Q: What surface of the target does the binder cover?

A: A largely helical patch on a helix-hairpin-helix DNA-binding motif class 1 domain-containing protein from Thermoplasmata. It combines an exposed phenylalanine, several basic side chains and a glycine-containing loop. All structures here are computed, and whether binding rises or falls is a prediction that no measurement has checked.

Q: The target sequence, possibly one domain of the protein, is: MRNKEIAEIFYQIADLLEIKGELEFKVRAYRRAAQRIETLEEDIEELCRKGKLRSIPGIGESIASKIKELIETGRLEYLEKLKREVPEDLIRLMDIPGVGPKKALILYKKLGITTVEQLRDACKKGRLRHLEGFGEQRETSSEE

The starting 92-residue minibinder is: SIAERYKKVAMKAIKELIEFRRYVKSGGSDDDPDEIKDAFDFLKDYSKEKLAKYKKKIKGEGGSDEDDDEEEIAEELEKIVRKMLKELEKLV

Here is the predicted structure of the unmutated complex.
């Protein structure tokens, strides 16, 4: 349970960095770290207590320090800083399954969609079928 | 094909290393030194892992004459990746 909660924090960091237009390799470094944490067999809090966070592939000094802060204090200042730099409506849009940073940006900037309800209305009216990636994904999901 | 994917992986690695070089030279000083090193270590490990994976697959399957041309291009691109990694390691 704790591993998944911490992994979700690092996925959110990656998403926020991508929204901000950070370098792709930096975004991927955080996303890879989140994936490694999510799939750990050992308890990440136990690894932290043993001073073995750096033994996790993809976890260097900077990310290990952030994990330690999050475990010891229950908060991560780096995440709070990123949240202040991204509009809250964008963050909420990314809570929707299948809506990542790229889709959230399109919804927000091109269509002026800022709420889940507005997204539902746009889907019902077919406004999203003209955009690359939206219509095709819905058709694939329907087949499944 | 596997050879085309090998070439694409090598090209992507080069693009990312160019972006990283620009980032370091333009003063990524807003990020702490550990974050810059973590990013480089990620790029190095990811690029090496992906290239080794596809190179191994090509050797194991053999190829047509068409695949040989693509493999030769990808191998040249991989040499560029390795040279860039050596140069960047000195900066980090």
């Amino acid at each position: 349970m704790r591993n998944k909660e911490i992994a979700e924090i690092f996925y959110q960091i990656a998403d926020l960095l991508e929204i901000k237009g950070e370098l792709e390799f930096k975004v991927r470094a955080y996303r890879r770290a989140a994936q490694r944490i999510e799939t750990l067999e050992e308890d990440i809090e136990e690894l932290c207590r043993k001073g073995k966070l750096r033994s996790i592939p993809g976890i260097g000094e900077s990310i290990a320090s952030k994990i330690k802060e999050l475990i010891e204090t229950g908060r991560l200042e780096y995440l709070e800083k990123l949240k202040r730099e991204v509009p809250e409506d964008l963050i909420r849009l990314m809570d929707i399954p299948g809506v990542g940073p790229k889709k959230a940006l399109i919804l927000y900037k091109k269509l002026g969609i800022t709420t889940v309800e507005q997204l539902r209305d746009a889907c019902k009216k077919g406004r999203l079928r003209h955009l690359e990636g939206f219509g095709e994904q819905r058709e694939t999901s329907s087949e499944e | 094909s596997i050879a085309e994917r090998y070439k694409k992986v090598a090209m992507k690695a080069i693009k990312e290393l160019i972006e990283f070089r620009r980032y370091v030279k333009s003063g990524g000083s807003d990020d702490d030194p550990d974050e810059i090193k973590d990013a480089f270590d990620f790029l190095k490990d990811y690029s090496k892992e992906k290239l080794a994976k596809y190179k191994k697959k090509i050797k194991g399957e053999g190829g047509s004459d068409e695949d040989d041309d693509e493999e030769e291009i990808a191998e040249e691109l991989e040499k560029i990746v390795r040279k860039m990694l050596k140069e960047l390691e000195k900066l980090v």

Each design mutates the parent, the best binder so far. What does Glu19Gln do?

A: Glu19, in the binder's first helix, only grazes target Phe25. Predicted binding is essentially unchanged. Gln19 rests against target Leu23, and the charge seems dispensable here. The mutation is not kept.

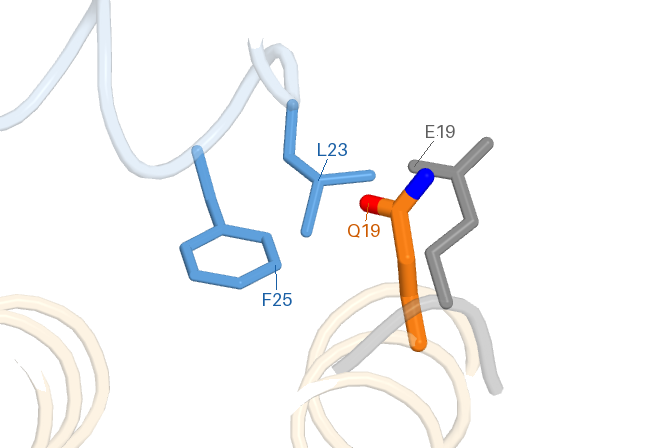
Glu19Gln near target Leu23 and Phe25, with the old side chain gray, the new one orange and target residues blue. Each close-up shows one of several predicted models, with close polar atoms joined by dashes; the discussion ignores those that don't recur across predictions.

Q: And the same swap one turn earlier, Glu16Gln?

A: Glu16 forms a salt bridge with target Arg28 while lying near the like-charged target Glu24. The mutation is predicted to weaken binding and is dropped. No reliable pose emerges, but the salt bridge may be worth more than the repulsion costs.

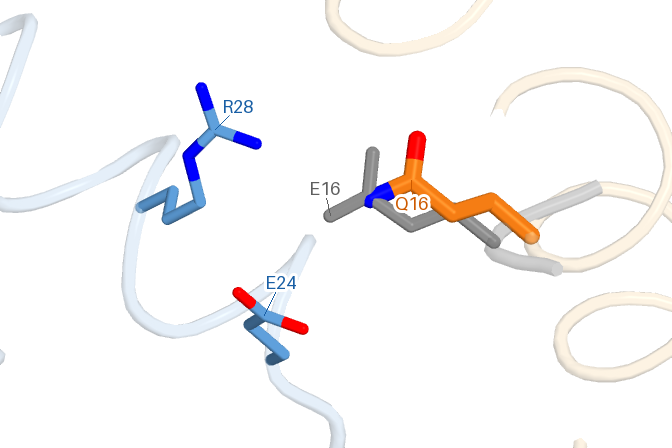
Glu16Gln with target Glu24 and Arg28.

Q: What about Leu43Tyr, in the second helix?

A: Leu43 lies against target Phe25. With tyrosine, predicted binding is weaker, so leucine stays. The binder's placement is uncertain, though a larger, more polar side chain may fit poorly beside that ring.

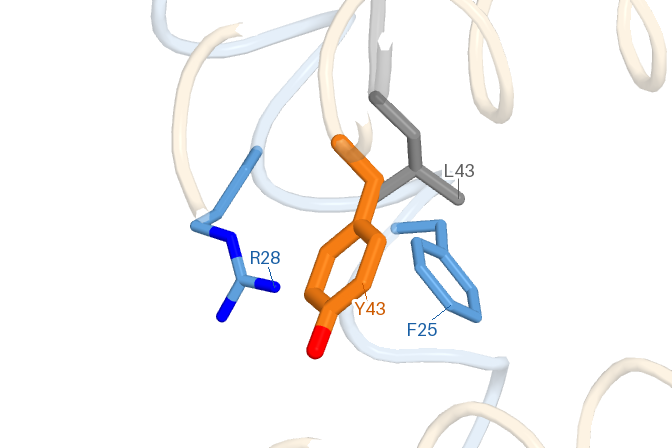
Leu43Tyr with target Phe25 and Arg28.

Q: How do Phe20Tyr, Asp34Glu and Tyr46Phe fare together?

A: Phe20 touches target Phe25, Asp34 target Ser62, and Tyr46 target Arg28. These conservative changes are predicted to weaken binding, and the parent stands. Without a dependable pose or separate tests, none can be singled out.

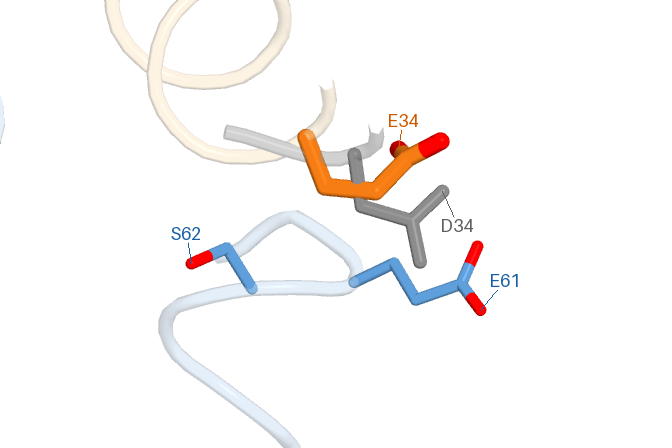
Asp34Glu with target Glu61 and Ser62.

Q: What happens with Phe42Ile?

A: Phe42 spreads across target Arg28, Ala29 and Arg32. Predicted binding stays about level, and the mutation is not adopted. The new contacts cannot be trusted, but the aromatic ring appears unnecessary.

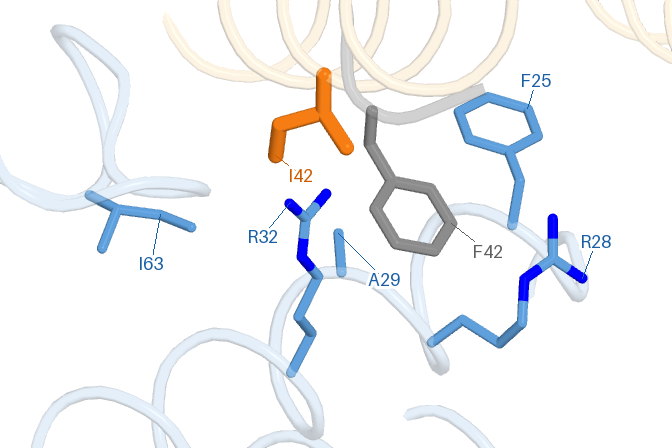
Phe42Ile with target Phe25, Arg28, Ala29, Arg32 and Ile63.

Q: And Phe20Met?

A: Phe20 meets the ring of target Phe25. Methionine makes little difference to predicted binding, so the parent remains. The pose is again unsure; a flexible hydrophobic side chain may serve about as well.

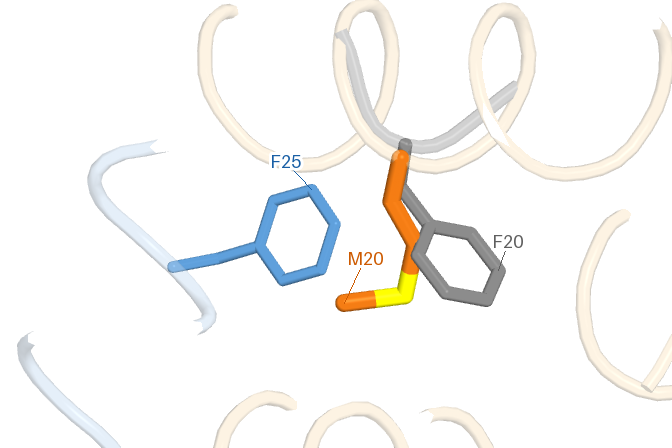
Phe20Met with target Phe25.

Q: Suppose Phe20Met comes with Asp34Gly and Asp38Tyr?

A: Besides the contacts of Phe20 and Asp34, this involves Asp38, which sits against target Gly60 and Ser62 and hydrogen-bonds to the backbone of target Glu61 and Ser62. Predicted binding is weaker, and the set is discarded. No clear pose results. Since Phe20Met alone is neutral, suspicion falls on the others: tyrosine cannot mimic a carboxylate's hold on backbone, and glycine can loosen a helix.

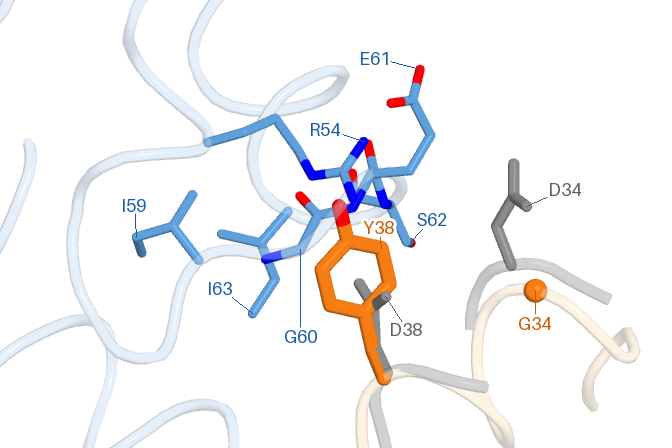
Asp38Tyr and Asp34Gly, overlaid on the parent's pose, with target Gly60, Glu61, Ser62 and Ile63.

Q: What does Ala39Leu do?

A: Ala39, in the second helix, offers just a methyl group to target Phe25. Predicted binding is much stronger, and this design becomes the parent. Leu39 reaches both target Phe25 and Lys26, probably filling space that alanine leaves empty. Nearby contacts shift: binder Tyr23 gains a hydrogen bond to target Lys26, and binder Asp31 moves its salt bridge from target Lys26 to Lys81.

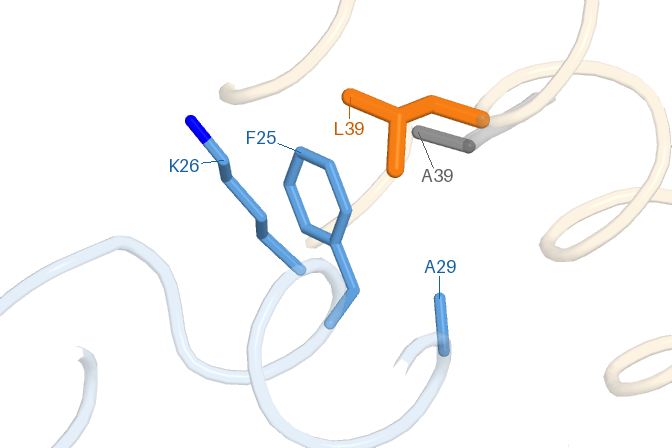
Ala39Leu with target Phe25, Lys26 and Ala29.

Q: What about Phe20Tyr, Asp34Tyr and Leu43Arg?

A: Phe20 and Leu43 both touch target Phe25, while Asp34 lies against target Ser62 and the like-charged Glu61. The trio is predicted to weaken binding sharply and is rejected. There is no credible pose to inspect. Putting a hydroxyl and a charge into the hydrophobic cluster around target Phe25 is a plausible cause, though Tyr34 may contribute.

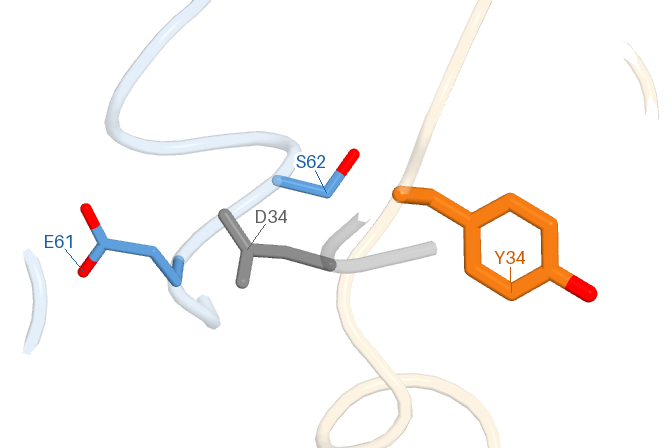
Asp34Tyr, overlaid on the parent's pose, with target Glu61 and Ser62.

Q: And Asp34Ala, Phe42Asn and Tyr54Asn?

A: Asp34 sits by target Glu61 and Ser62, Phe42 now covers target Phe25, Arg28, Ala29 and Arg32, and Tyr54 has no lasting contact. Predicted binding is stronger, and all three pass into the new parent.

Ala34 keeps its packing without placing one acid beside another. Asn42 touches target Ala29 and hydrogen-bonds to the backbone of target Gly58, while Asn54 makes no steady contact. Binder Glu49 also gains a salt bridge with target Arg32. Reduced repulsion and the new polar contacts could each help, but the credit cannot be divided.

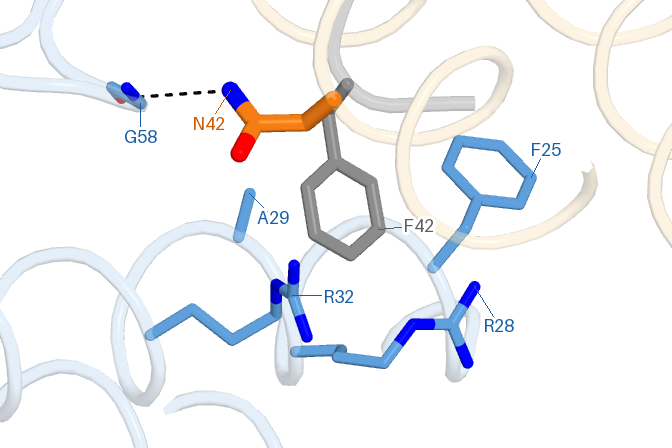
Phe42Asn with target Phe25, Arg28, Ala29, Arg32 and Gly58.

Q: What comes of Lys12Arg, Ala13Arg and Lys53Arg?

A: Lys12 pairs with target Glu24 and lies near target Arg28; the other two make no regular contact. Predicted binding hardly moves, and none is retained. Arg12 loses the salt bridge, Arg13 approaches the like-charged target Arg28, and Arg53 stays unengaged. These contacts do not explain why nothing is lost overall.

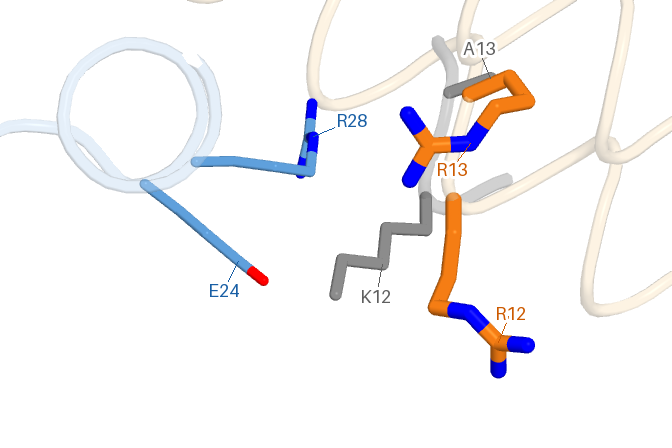
Lys12Arg and Ala13Arg with target Glu24 and Arg28.

Q: How about Tyr23Phe, Asp30Phe and Glu35Tyr?

A: All three original residues engage target Lys26, Tyr23 by a hydrogen bond and the acids by salt bridges. Tyr23 also touches target Leu23 and Phe25, and Asp30, in the binder's loop, hydrogen-bonds to target Tyr78. Predicted binding is far weaker, so the parent holds.

Phe23 keeps its hydrophobic contacts, Phe30 disengages, and Tyr35 leans on target Lys26 and Tyr30. Binder Asp32 also loses its links to target Ser62 and Lys66. Stripping three polar partners from one lysine probably costs more than ring packing returns.

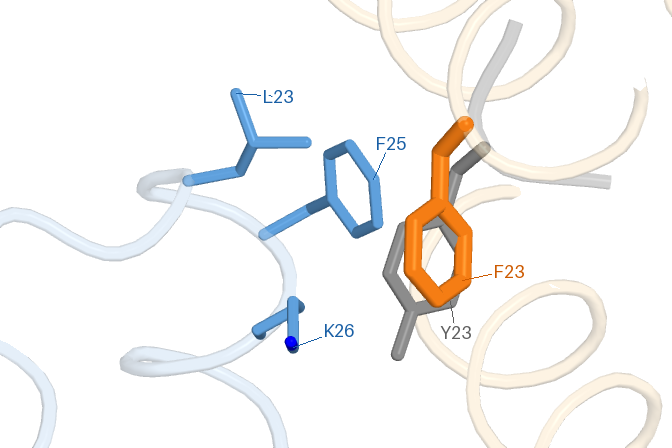
Tyr23Phe with target Leu23, Phe25 and Lys26.

Q: What do Tyr6Leu, Ser29Asp and Asp45Glu change?

A: Only Ser29 has a steady contact, a hydrogen bond to target Lys26. Predicted binding is similar, and the set is left behind. Leu6 makes no contact, Asp29 merely brushes target Tyr78, and the longer Glu45 reaches a salt bridge with target Arg36. The gain and loss may cancel, or both may be minor.

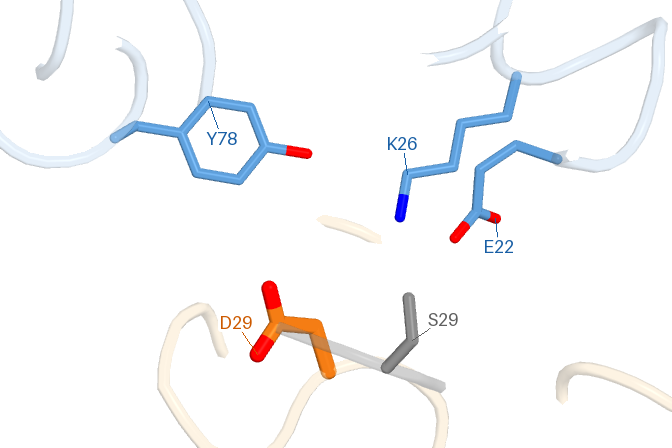
Ser29Asp with target Glu22, Lys26 and Tyr78.

Q: And Asp45Glu with Lys12Arg and Lys50Val?

A: Of these, just Lys12 engages the target, at Glu24 and near Arg28. No appreciable change in binding is predicted, and the parent is kept. Arg12 has the same partners, Val50 has none, and Glu45 again pairs with target Arg36, while binder Tyr23 loses its hydrogen bond. An extra salt bridge at the rim seems to add little.

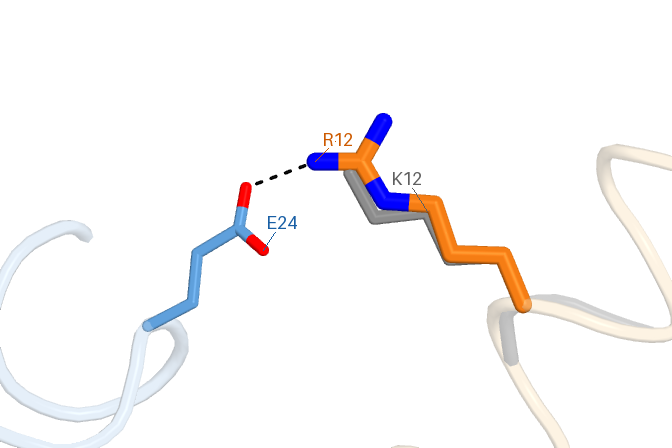
Lys12Arg with target Glu24.

Q: What about Glu16Tyr, Asp30Gly and Asn42Asp?

A: Glu16 pairs with target Arg28, Asp30 holds target Lys26 and Tyr78, and Asn42 meets target Ala29 and Gly58. The combination is predicted to weaken binding and is set aside.

Tyr16 lies against target Glu24 and Arg28, hydrogen-bonding to the former, and Gly30 touches nothing steadily. Asp42 trades the backbone hydrogen bond for salt bridges with target Arg28 and Arg32. These apparently fail to offset the losses, which fits the other designs replacing Glu16 or Asp30.

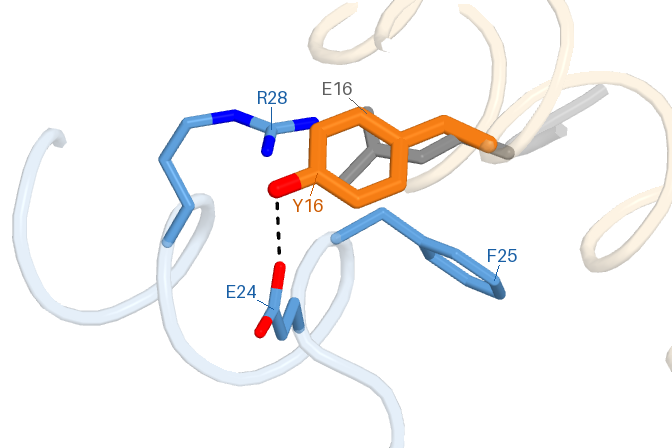
Glu16Tyr with target Glu24, Phe25 and Arg28.

Q: What does Lys12Arg do alone?

A: Lys12 bridges to target Glu24, close to target Arg28. Predicted binding is much the same, and lysine stays. Arg12 preserves the salt bridge, suggesting that either basic residue serves.

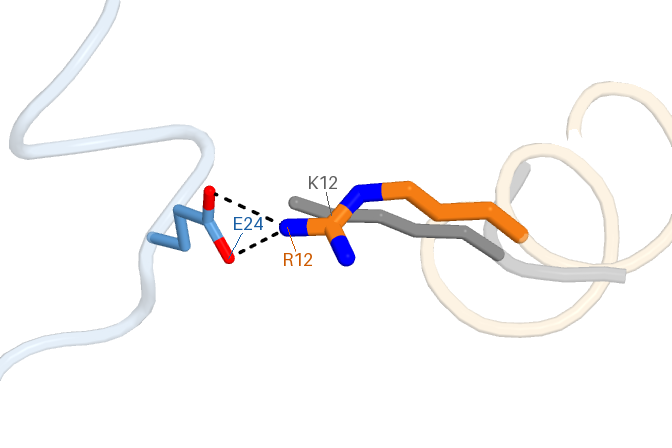
Lys12Arg with target Glu24.

Q: And Tyr23Phe, Glu35Gln and Tyr46Val?

A: Tyr23 and Glu35 make polar contacts with target Lys26, and Tyr46 rests on target Arg28 and Arg32. The mutations leave predicted binding about even and are not taken up.

Phe23 still touches target Leu23 and Phe25, Gln35 only skims target Lys26 and its surroundings, and Val46 keeps both arginine contacts. Tolerance here points to Asp30Phe or the bulky Glu35Tyr as the likelier trouble in the earlier Tyr23Phe design.

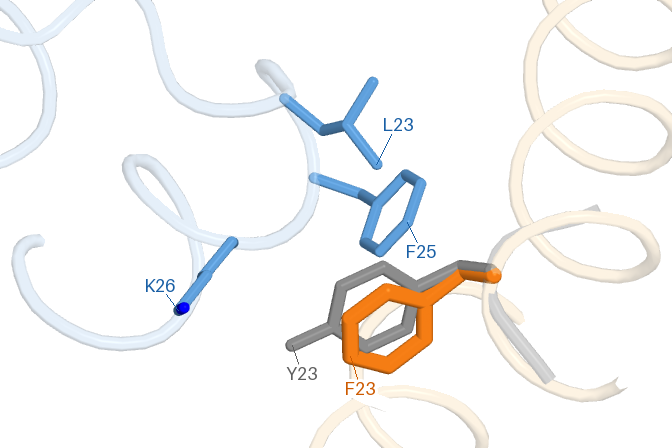
Tyr23Phe with target Leu23, Phe25 and Lys26.

Q: Which design is best overall?

A: The one carrying Asp34Ala, Ala39Leu, Phe42Asn and Tyr54Asn. Its predicted binding is much stronger than the starting binder's, and its interface is modelled with confidence.

Its sequence is: SIAERYKKVAMKAIKELIEFRRYVKSGGSDDDPAEIKDLFDNLKDYSKEKLAKNKKKIKGEGGSDEDDDEEEIAEELEKIVRKMLKELEKLV

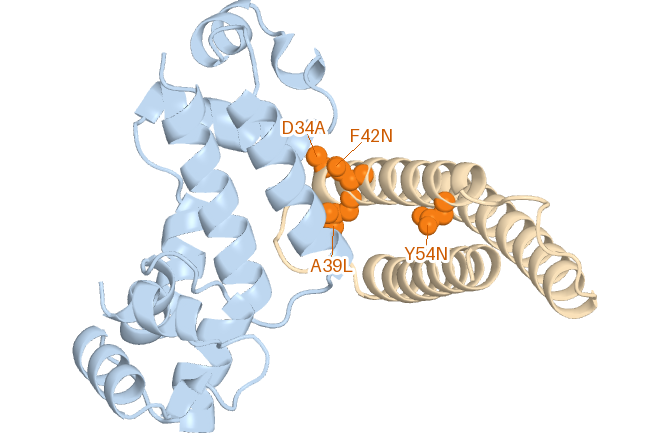
The final complex, with the target pale blue, the binder pale orange and side chains that differ from the start as orange spheres.

Q: What does this target want from a binder?

A: The predictions favor hydrophobic side chains around target Phe25 and Lys26: leucine at binder position 39, the clearest single gain, leucine at 43, and phenylalanine or methionine at 20. They also favor acids at 16, facing target Arg28, and at 30, facing target Lys26 and Tyr78. Asp38 holding the target backbone at residues 61 to 63, a small Ala34 and a hydrogen-bonding Asn42 complete the pattern, although the evidence for these three and Asp30 comes from combined mutations.

The predictions argue against tyrosine or arginine at 43, removing the acids at 16, 30 or 38, and perhaps bulk at 34. Extra charges at the rim bring no predicted benefit.